# Tuning an antibody Fv against phosphoribosyl-AMP cyclohydrolase

The target is bacterial phosphoribosyl-AMP cyclohydrolase: MTTDPIEPKCREQGSEFLPKFDSNGLLSAVVTHAETAEVLMVAFMDREALDATIASGEAHFHSRSRGRLWKKGESSGHVLKVAEIGVDCDQDALVLRCHPQGPTCHTGAASCFYRRLEDGSLHRV

The starting Fv, numbered sequentially along each chain: VH: EVQLVQSGAEVKKPGASVKVSCKASGYDFTDYQMHWVRQAPGQGLEWIGYIVPGVSPTTYRRKFQGRVTMTADTSTSTVYMELSSLRSEDTAVYYCARFEMDEDDVGYLDYWGQGTLVTVSS VL: DVQVTQSPSSLSASVGDRVTITCRSSQSVLVTAGVDLLSWYLHKPGKAPQLLIYEASIRASGVPDRFSGSGSGTDFTLTISSLQPEDFATYYCQQNKDGELTFGQGTKVEIK

Co-folded model of the target and the binder:
Amino acid sequence: MTTDPIEPKCREQGSEFLPKFDSNGLLSAVVTHAETAEVLMVAFMDREALDATIASGEAHFHSRSRGRLWKKGESSGHVLKVAEIGVDCDQDALVLRCHPQGPTCHTGAASCFYRRLEDGSLHRV
Amino acid sequence: EVQLVQSGAEVKKPGASVKVSCKASGYDFTDYQMHWVRQAPGQGLEWIGYIVPGVSPTTYRRKFQGRVTMTADTSTSTVYMELSSLRSEDTAVYYCARFEMDEDDVGYLDYWGQGTLVTVSS
Amino acid sequence: DVQVTQSPSSLSASVGDRVTITCRSSQSVLVTAGVDLLSWYLHKPGKAPQLLIYEASIRASGVPDRFSGSGSGTDFTLTISSLQPEDFATYYCQQNKDGELTFGQGTKVEIK
């Protein structure tokens, strides 16, 4: 949002939910396991995806490859049931604390973070 | 090239169990779901469930809950499906099939094994 | 559960004919990503099923262009524009919305 009229202190110090979308209309969403705090995936939301997530209690995202809304679990059944939405200080990123209904990653892993960078190469954890 | 090679035909009596294997090659075995589908004589295709190799849990169609167990051996890239308490209605060709799924949770079955005939007769 | 029903159950056709098979889903298989979770398979006795079409209209690799899929939501069509001798088989549609897969009952295509 190159024309955002909201002063930074309003977002950082107020109680109003004022999500700040980037110039592509997106903000980052980090999905964590509600019980373990494990990071499960990172994705992006536009206004439509954020509104759909709030309305349904189930995680929706913006697909950058398809350019449209998608809902986690519509093929797999592995929905992300949202228990809590955390908002960072300037409201341009969210943490979705979720109860996953199966493996979160499309590869079948519980988390998309199933590899670690070590000595210039990737290793499964 | 992706290949799924299944174990040979089996003949079983009612009440017994059968374990069918599906050996995968040509791709990263642990990155894909493996589904099982059967076809009884004169009938269409029926989905049984799937396993993600090296990951638990498995997912089974409700009809098969309690009678089916799927396991995987990542060292041999092999999936097993065991069906217990066999009945004559379980006579079918059993197929393994790989499930391709993209990051937006859109998926389909792309490669299939050759099938394993299981005959249950008294 | 989502059920899919094919029509006709069987048909007879000659080489060169245009063949149309329909699949109706009891619920929409169009997901939020704008994709229909609907696939078509070809199956011959003694052979593995072969994927023809996925996402309702995308031809799988190596599948001849005489095969095409169309439709959205609940109504889908597989078309074979010019039937070849190797095309007599049973054809199945399949949906995979919500983590469970269901197949149509099949359409047997026989050559006269």

All structures and binding outcomes here are computer predictions, not measurements.

## 1. VH D31Y and VH Y50N

The first mutant replaces VH D31, which salt-bridges target R124, and VH Y50, which hydrogen-bonds to target H78. Its predicted grip is about the same, so the starting Fv remains the baseline.

VH Y31 hydrogen-bonds to target R124 and lies against T107 and Y114, while VH N50 finds no steady partner. A gain and a loss may be cancelling.

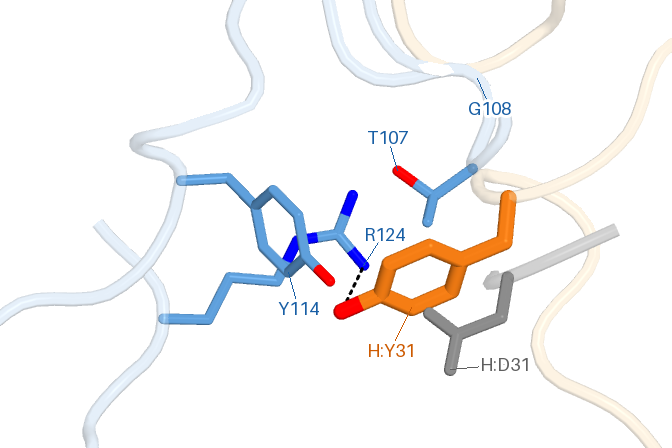
VH D31Y, old side chain gray and new orange, with target T107, Y114 and R124 in blue. Only one of the repeated predictions is pictured each time, with dashes for its possible hydrogen bonds; the description keeps to bonds found in a majority of the models.

## 2. VH D105E and VL D98N

VH D105 salt-bridges target K72 and hydrogen-bonds along the G73–S76 backbone; VL D98 pairs backbones with target E74. If both substitutions are made, the Fv is expected to bind about equally well, and the baseline stands.

The longer VH E105 keeps the salt bridge but loses part of the backbone network. VL N98 still binds through its main chain, which probably makes its side chain less important.

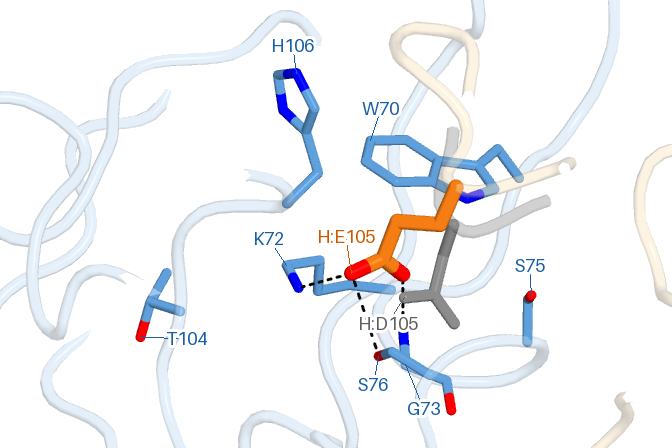
VH D105E beside target W70, K72, G73, S75 and S76.

## 3. VH E103R

VH E103, in CDR-H3, rests against target H106. Following this charge reversal, the mutant should bind about as tightly as the baseline, and it is not kept.

Arginine also rests on target H106, suggesting that the contact depends on the side chain's hydrocarbon stem more than its charge.

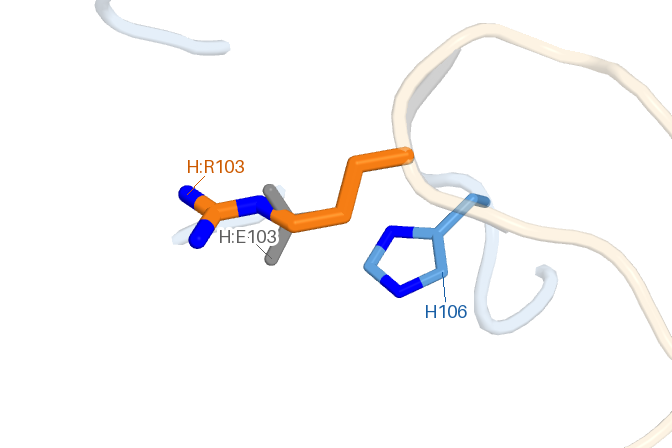
VH E103R beside target H106.

## 4. VH M101H and VL K97H

VH M101 sits against target S76 and H106, and VL K97 grazes target E74 and S75. Basically, these substitutions push predicted binding far downward, and both are dropped.

The Fv cannot be placed reliably, so there are no new contacts to read. A polar ring may be a poor replacement for flexible methionine, but either histidine could be responsible.

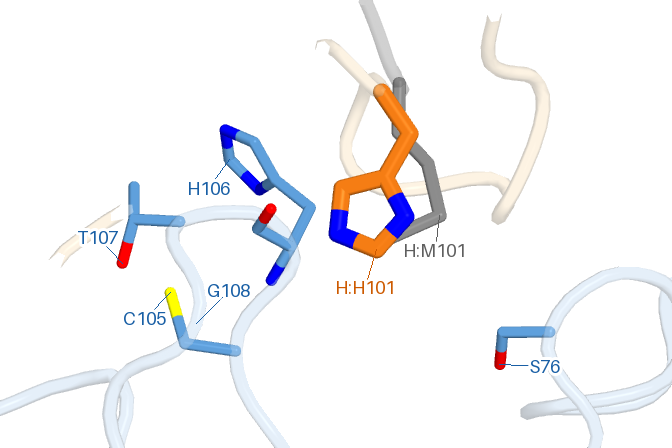
VH M101H with target S76 and H106.

## 5. VH Y32L and VL V31F

This mutant alters VH Y32, which brushes target T107, and VL V31, which leans on target E74. Its modelled grip loosens, so the baseline stays.

VH L32 has no stable contact, while VL F31 reaches target E74 and S75. These contacts do not clearly explain the decline.

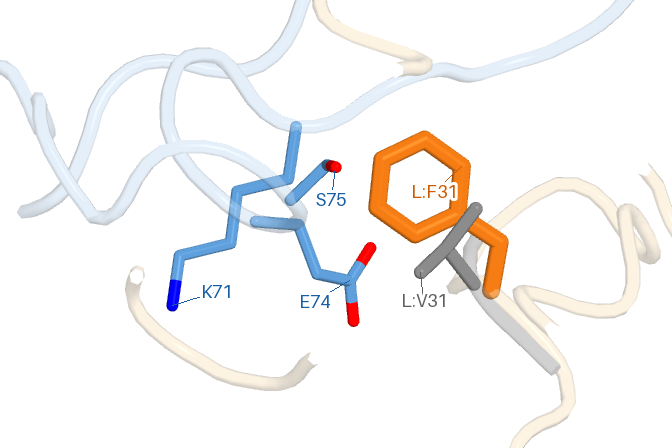
VL V31F near target K71, E74 and S75.

## 6. VH M101Y and VL T32W

VH M101 contacts target S76 and H106; VL T32 fits against target L69 and W70 and hydrogen-bonds to E74. If both become aromatic, predicted binding is far worse, and neither is kept.

No dependable binding geometry emerges. Crowding is plausible at either site, and tryptophan lacks threonine's hydroxyl, but the effects cannot be separated.

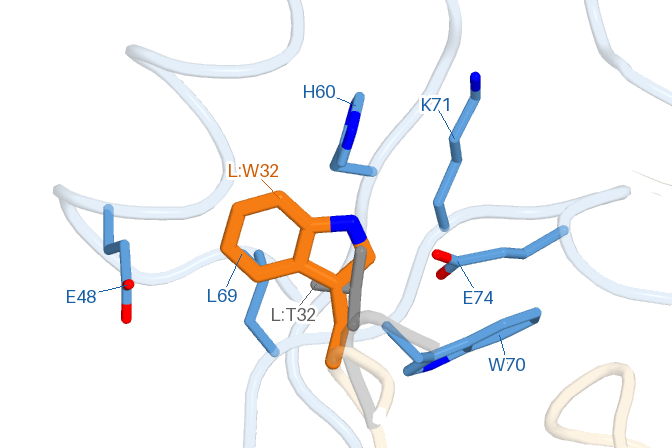
VL T32W among target L69, W70, K71 and E74.

## 7. VL L37N

VL L37, in CDR-L1, lies against target S75. Following its substitution with asparagine, the Fv is predicted to bind much less tightly, and leucine stays.

The complex is too uncertain to interpret, but only one residue differs. Asparagine is polar and only somewhat smaller, so nonpolar packing probably matters here, against the target or in supporting the Fv's own loops.

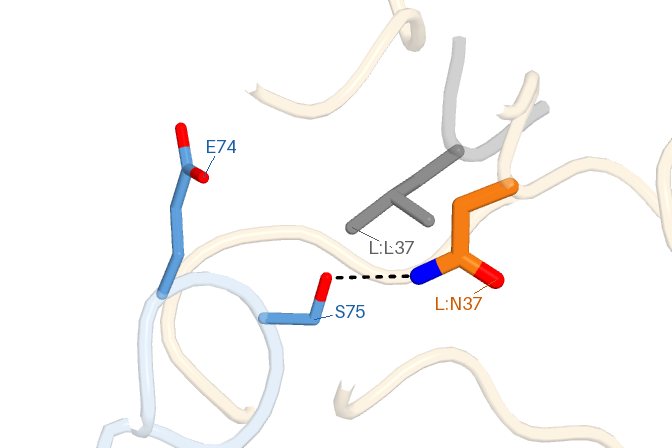
VL L37N beside target E74 and S75.

## 8. VL V31A and VL A33L

VL V31 touches target E74, while VL A33 touches target W70 and hydrogen-bonds to R68 through its own backbone. Basically, the pair leaves computed binding about where it is, and is not adopted.

VL L33 spreads across target R66, R68 and W70. VL A31 hardly reaches target E74, which gains a salt bridge from VL K97. These gains may offset the lost valine packing.

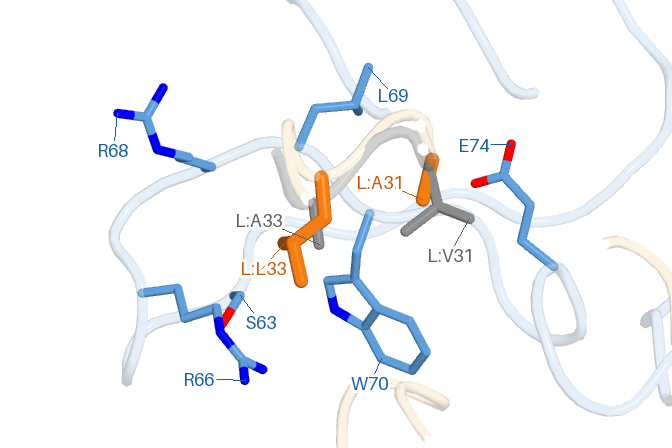
VL A33L and VL V31A with target R66, R68, W70 and E74.

## 9. VH E103R and VL V31S

The Fv is altered at VH E103, next to target H106, and VL V31, next to target E74. Its predicted hold weakens, and the mutant is discarded.

VH R103 keeps its contact, but VL S31 only skims target E74. Since VH E103R alone is neutral, losing valine is the likelier cause, though a combined effect is possible.

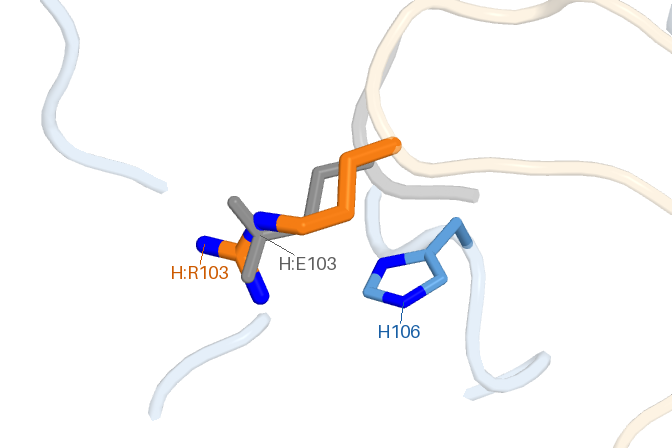
VH E103R with target H106.

## 10. VH Q33M and VH V106Y

VH Q33 has only glancing contact with target H78, as does VH V106 with target R66 and S75. If both are replaced, the Fv should bind about as well, leaving the baseline unchanged.

VH M33 settles against target H78 and VH Y106 against target R66. However, VH D105 loses hydrogen bonds to the target backbone at E74 and S75, possibly cancelling the benefit.

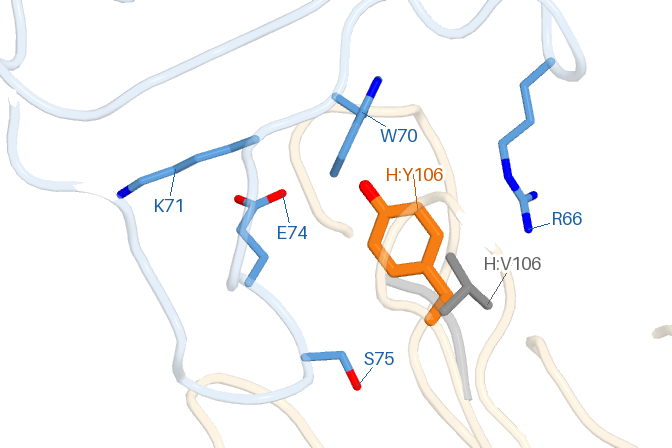
VH V106Y near target R66, W70 and S75.

## 11. VH Q33Y and VH G54Q

VH Q33 just reaches target H78, and VH G54, in CDR-H2, has no regular partner. Following these substitutions, the Fv is predicted to bind more tightly, and this mutant becomes the baseline.

VH Y33 both presses against target H78 and hydrogen-bonds to it, while VH Q54 covers target G108 and A109. VH D28 also gains a salt bridge to target R124. The broader footprint probably helps, though neither substitution can be credited alone.

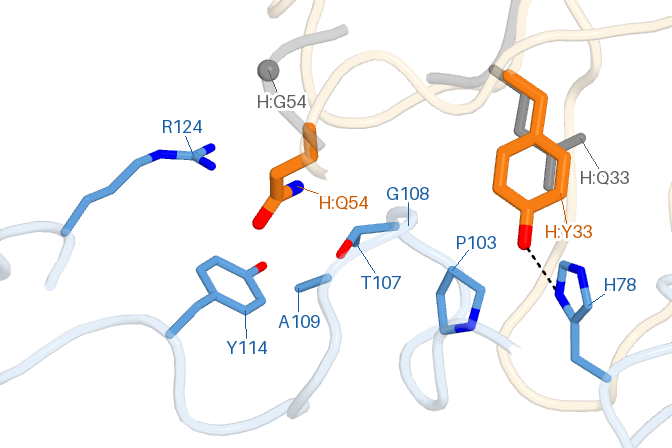
VH Q33Y and VH G54Q with target H78, G108 and A109.

## 12. VH P57F and VL A33V

In the new baseline, VH P57 touches target P103, and the VL A33 backbone hydrogen-bonds to target R68. Basically, these substitutions push predicted binding upward, and both are carried forward.

VH F57 lies across target H78 and Q101–P103. VL V33 contacts target R66 and W70 and pairs backbones with L69. Both larger hydrophobic groups plausibly bury more surface, but their shares are unknown.

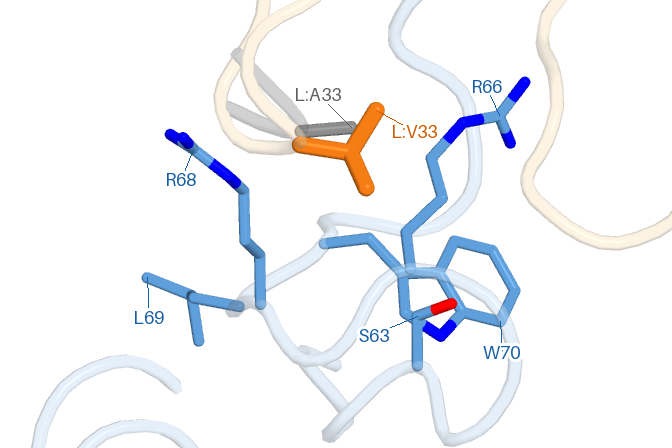
VL A33V beside target R66, R68, L69 and W70.

## 13. VH Y32L and VL E55W

This mutant changes VH Y32 and VL E55, which in this baseline only graze target T107 and R66, respectively. Its computed grip stays much the same, and neither is kept.

Both replacements remain marginal contacts, so tryptophan's extra bulk apparently goes unused.

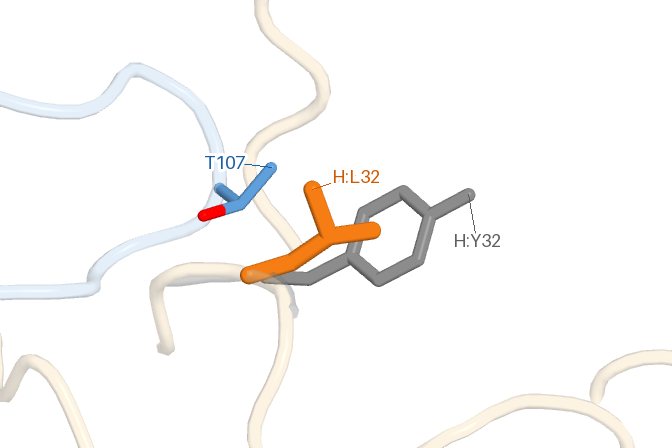
VH Y32L near target T107.

## 14. VH D31T and VH V52W

VH D31 salt-bridges target R124, and VH V52 nestles against target P103 and G108. If both substitutions are made, the Fv is expected to bind worse, so the baseline holds.

VH W52 touches more of the target, including H78 and H106, but VH T31 trades its salt bridge for contact with target T107. VH D105 also loses its bridge to target K72. The lost charge pairs may outweigh the added packing.

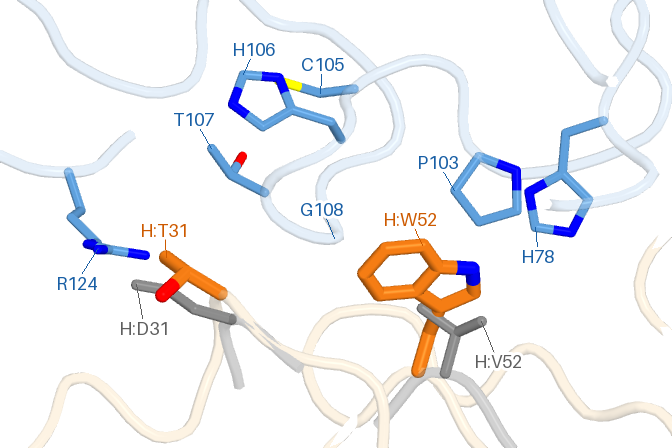
VH V52W and VH D31T with target H78, P103, H106, T107 and R124.

## 15. VH M101L

VH M101 sits against target S76 and H106. Following its substitution with leucine, the Fv is predicted to bind more tightly, giving a new baseline.

Leucine keeps both partners, while VH D105 gains hydrogen bonds to the backbone of target E74 and S75, and VH G107 gains one to target S75. The branched, less flexible side chain may seat CDR-H3 better.

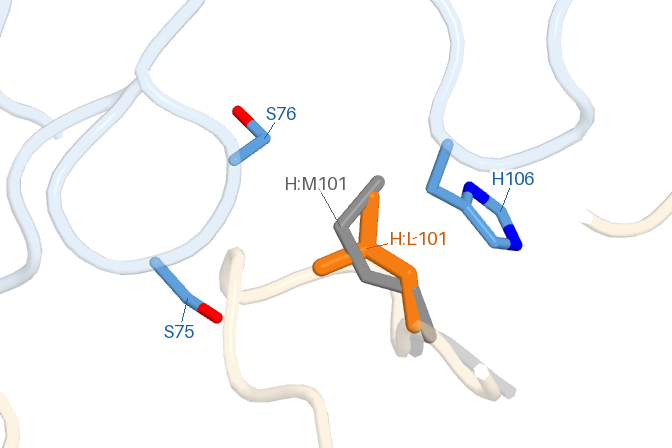
VH M101L beside target S75, S76 and H106.

## What this target wants from a binder

The best design carries VH Q33Y, G54Q, P57F and M101L, plus VL A33V: VH: EVQLVQSGAEVKKPGASVKVSCKASGYDFTDYYMHWVRQAPGQGLEWIGYIVPQVSFTTYRRKFQGRVTMTADTSTSTVYMELSSLRSEDTAVYYCARFELDEDDVGYLDYWGQGTLVTVSS VL: DVQVTQSPSSLSASVGDRVTITCRSSQSVLVTVGVDLLSWYLHKPGKAPQLLIYEASIRASGVPDRFSGSGSGTDFTLTISSLQPEDFATYYCQQNKDGELTFGQGTKVEIK

It is predicted to bind far better than the start, with moderate confidence in the modelled interface.

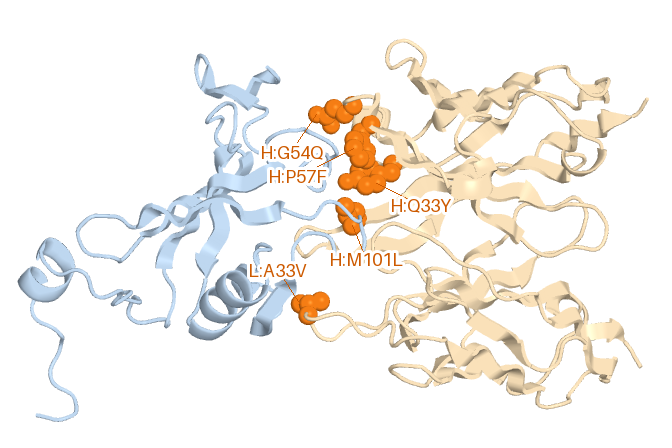
The final complex, target pale blue and Fv pale orange, with substituted side chains as orange spheres.

The predictions favor an acidic CDR-H3, with VH D102 and D104 facing target R66, and VH D105 holding target K72 and the G73–S76 loop. VH D28 and D31 likewise pair with target R124. Around these charges, they favor modest aliphatic residues: leucine at VH 101 and VL 37, and valine at VL 31 and 33. Aromatics at VH 33, 50 and 57 suit the patch around target H78, and VH Q54 reaches target T107–A109.

They argue against asparagine at VL 37 and, less certainly because the substitutions come paired, against rings at VH 101, tryptophan at VL 32 or VH 52, and serine at VL 31. Extra bulk does not appear to pay when it costs existing salt bridges or hydrogen bonds.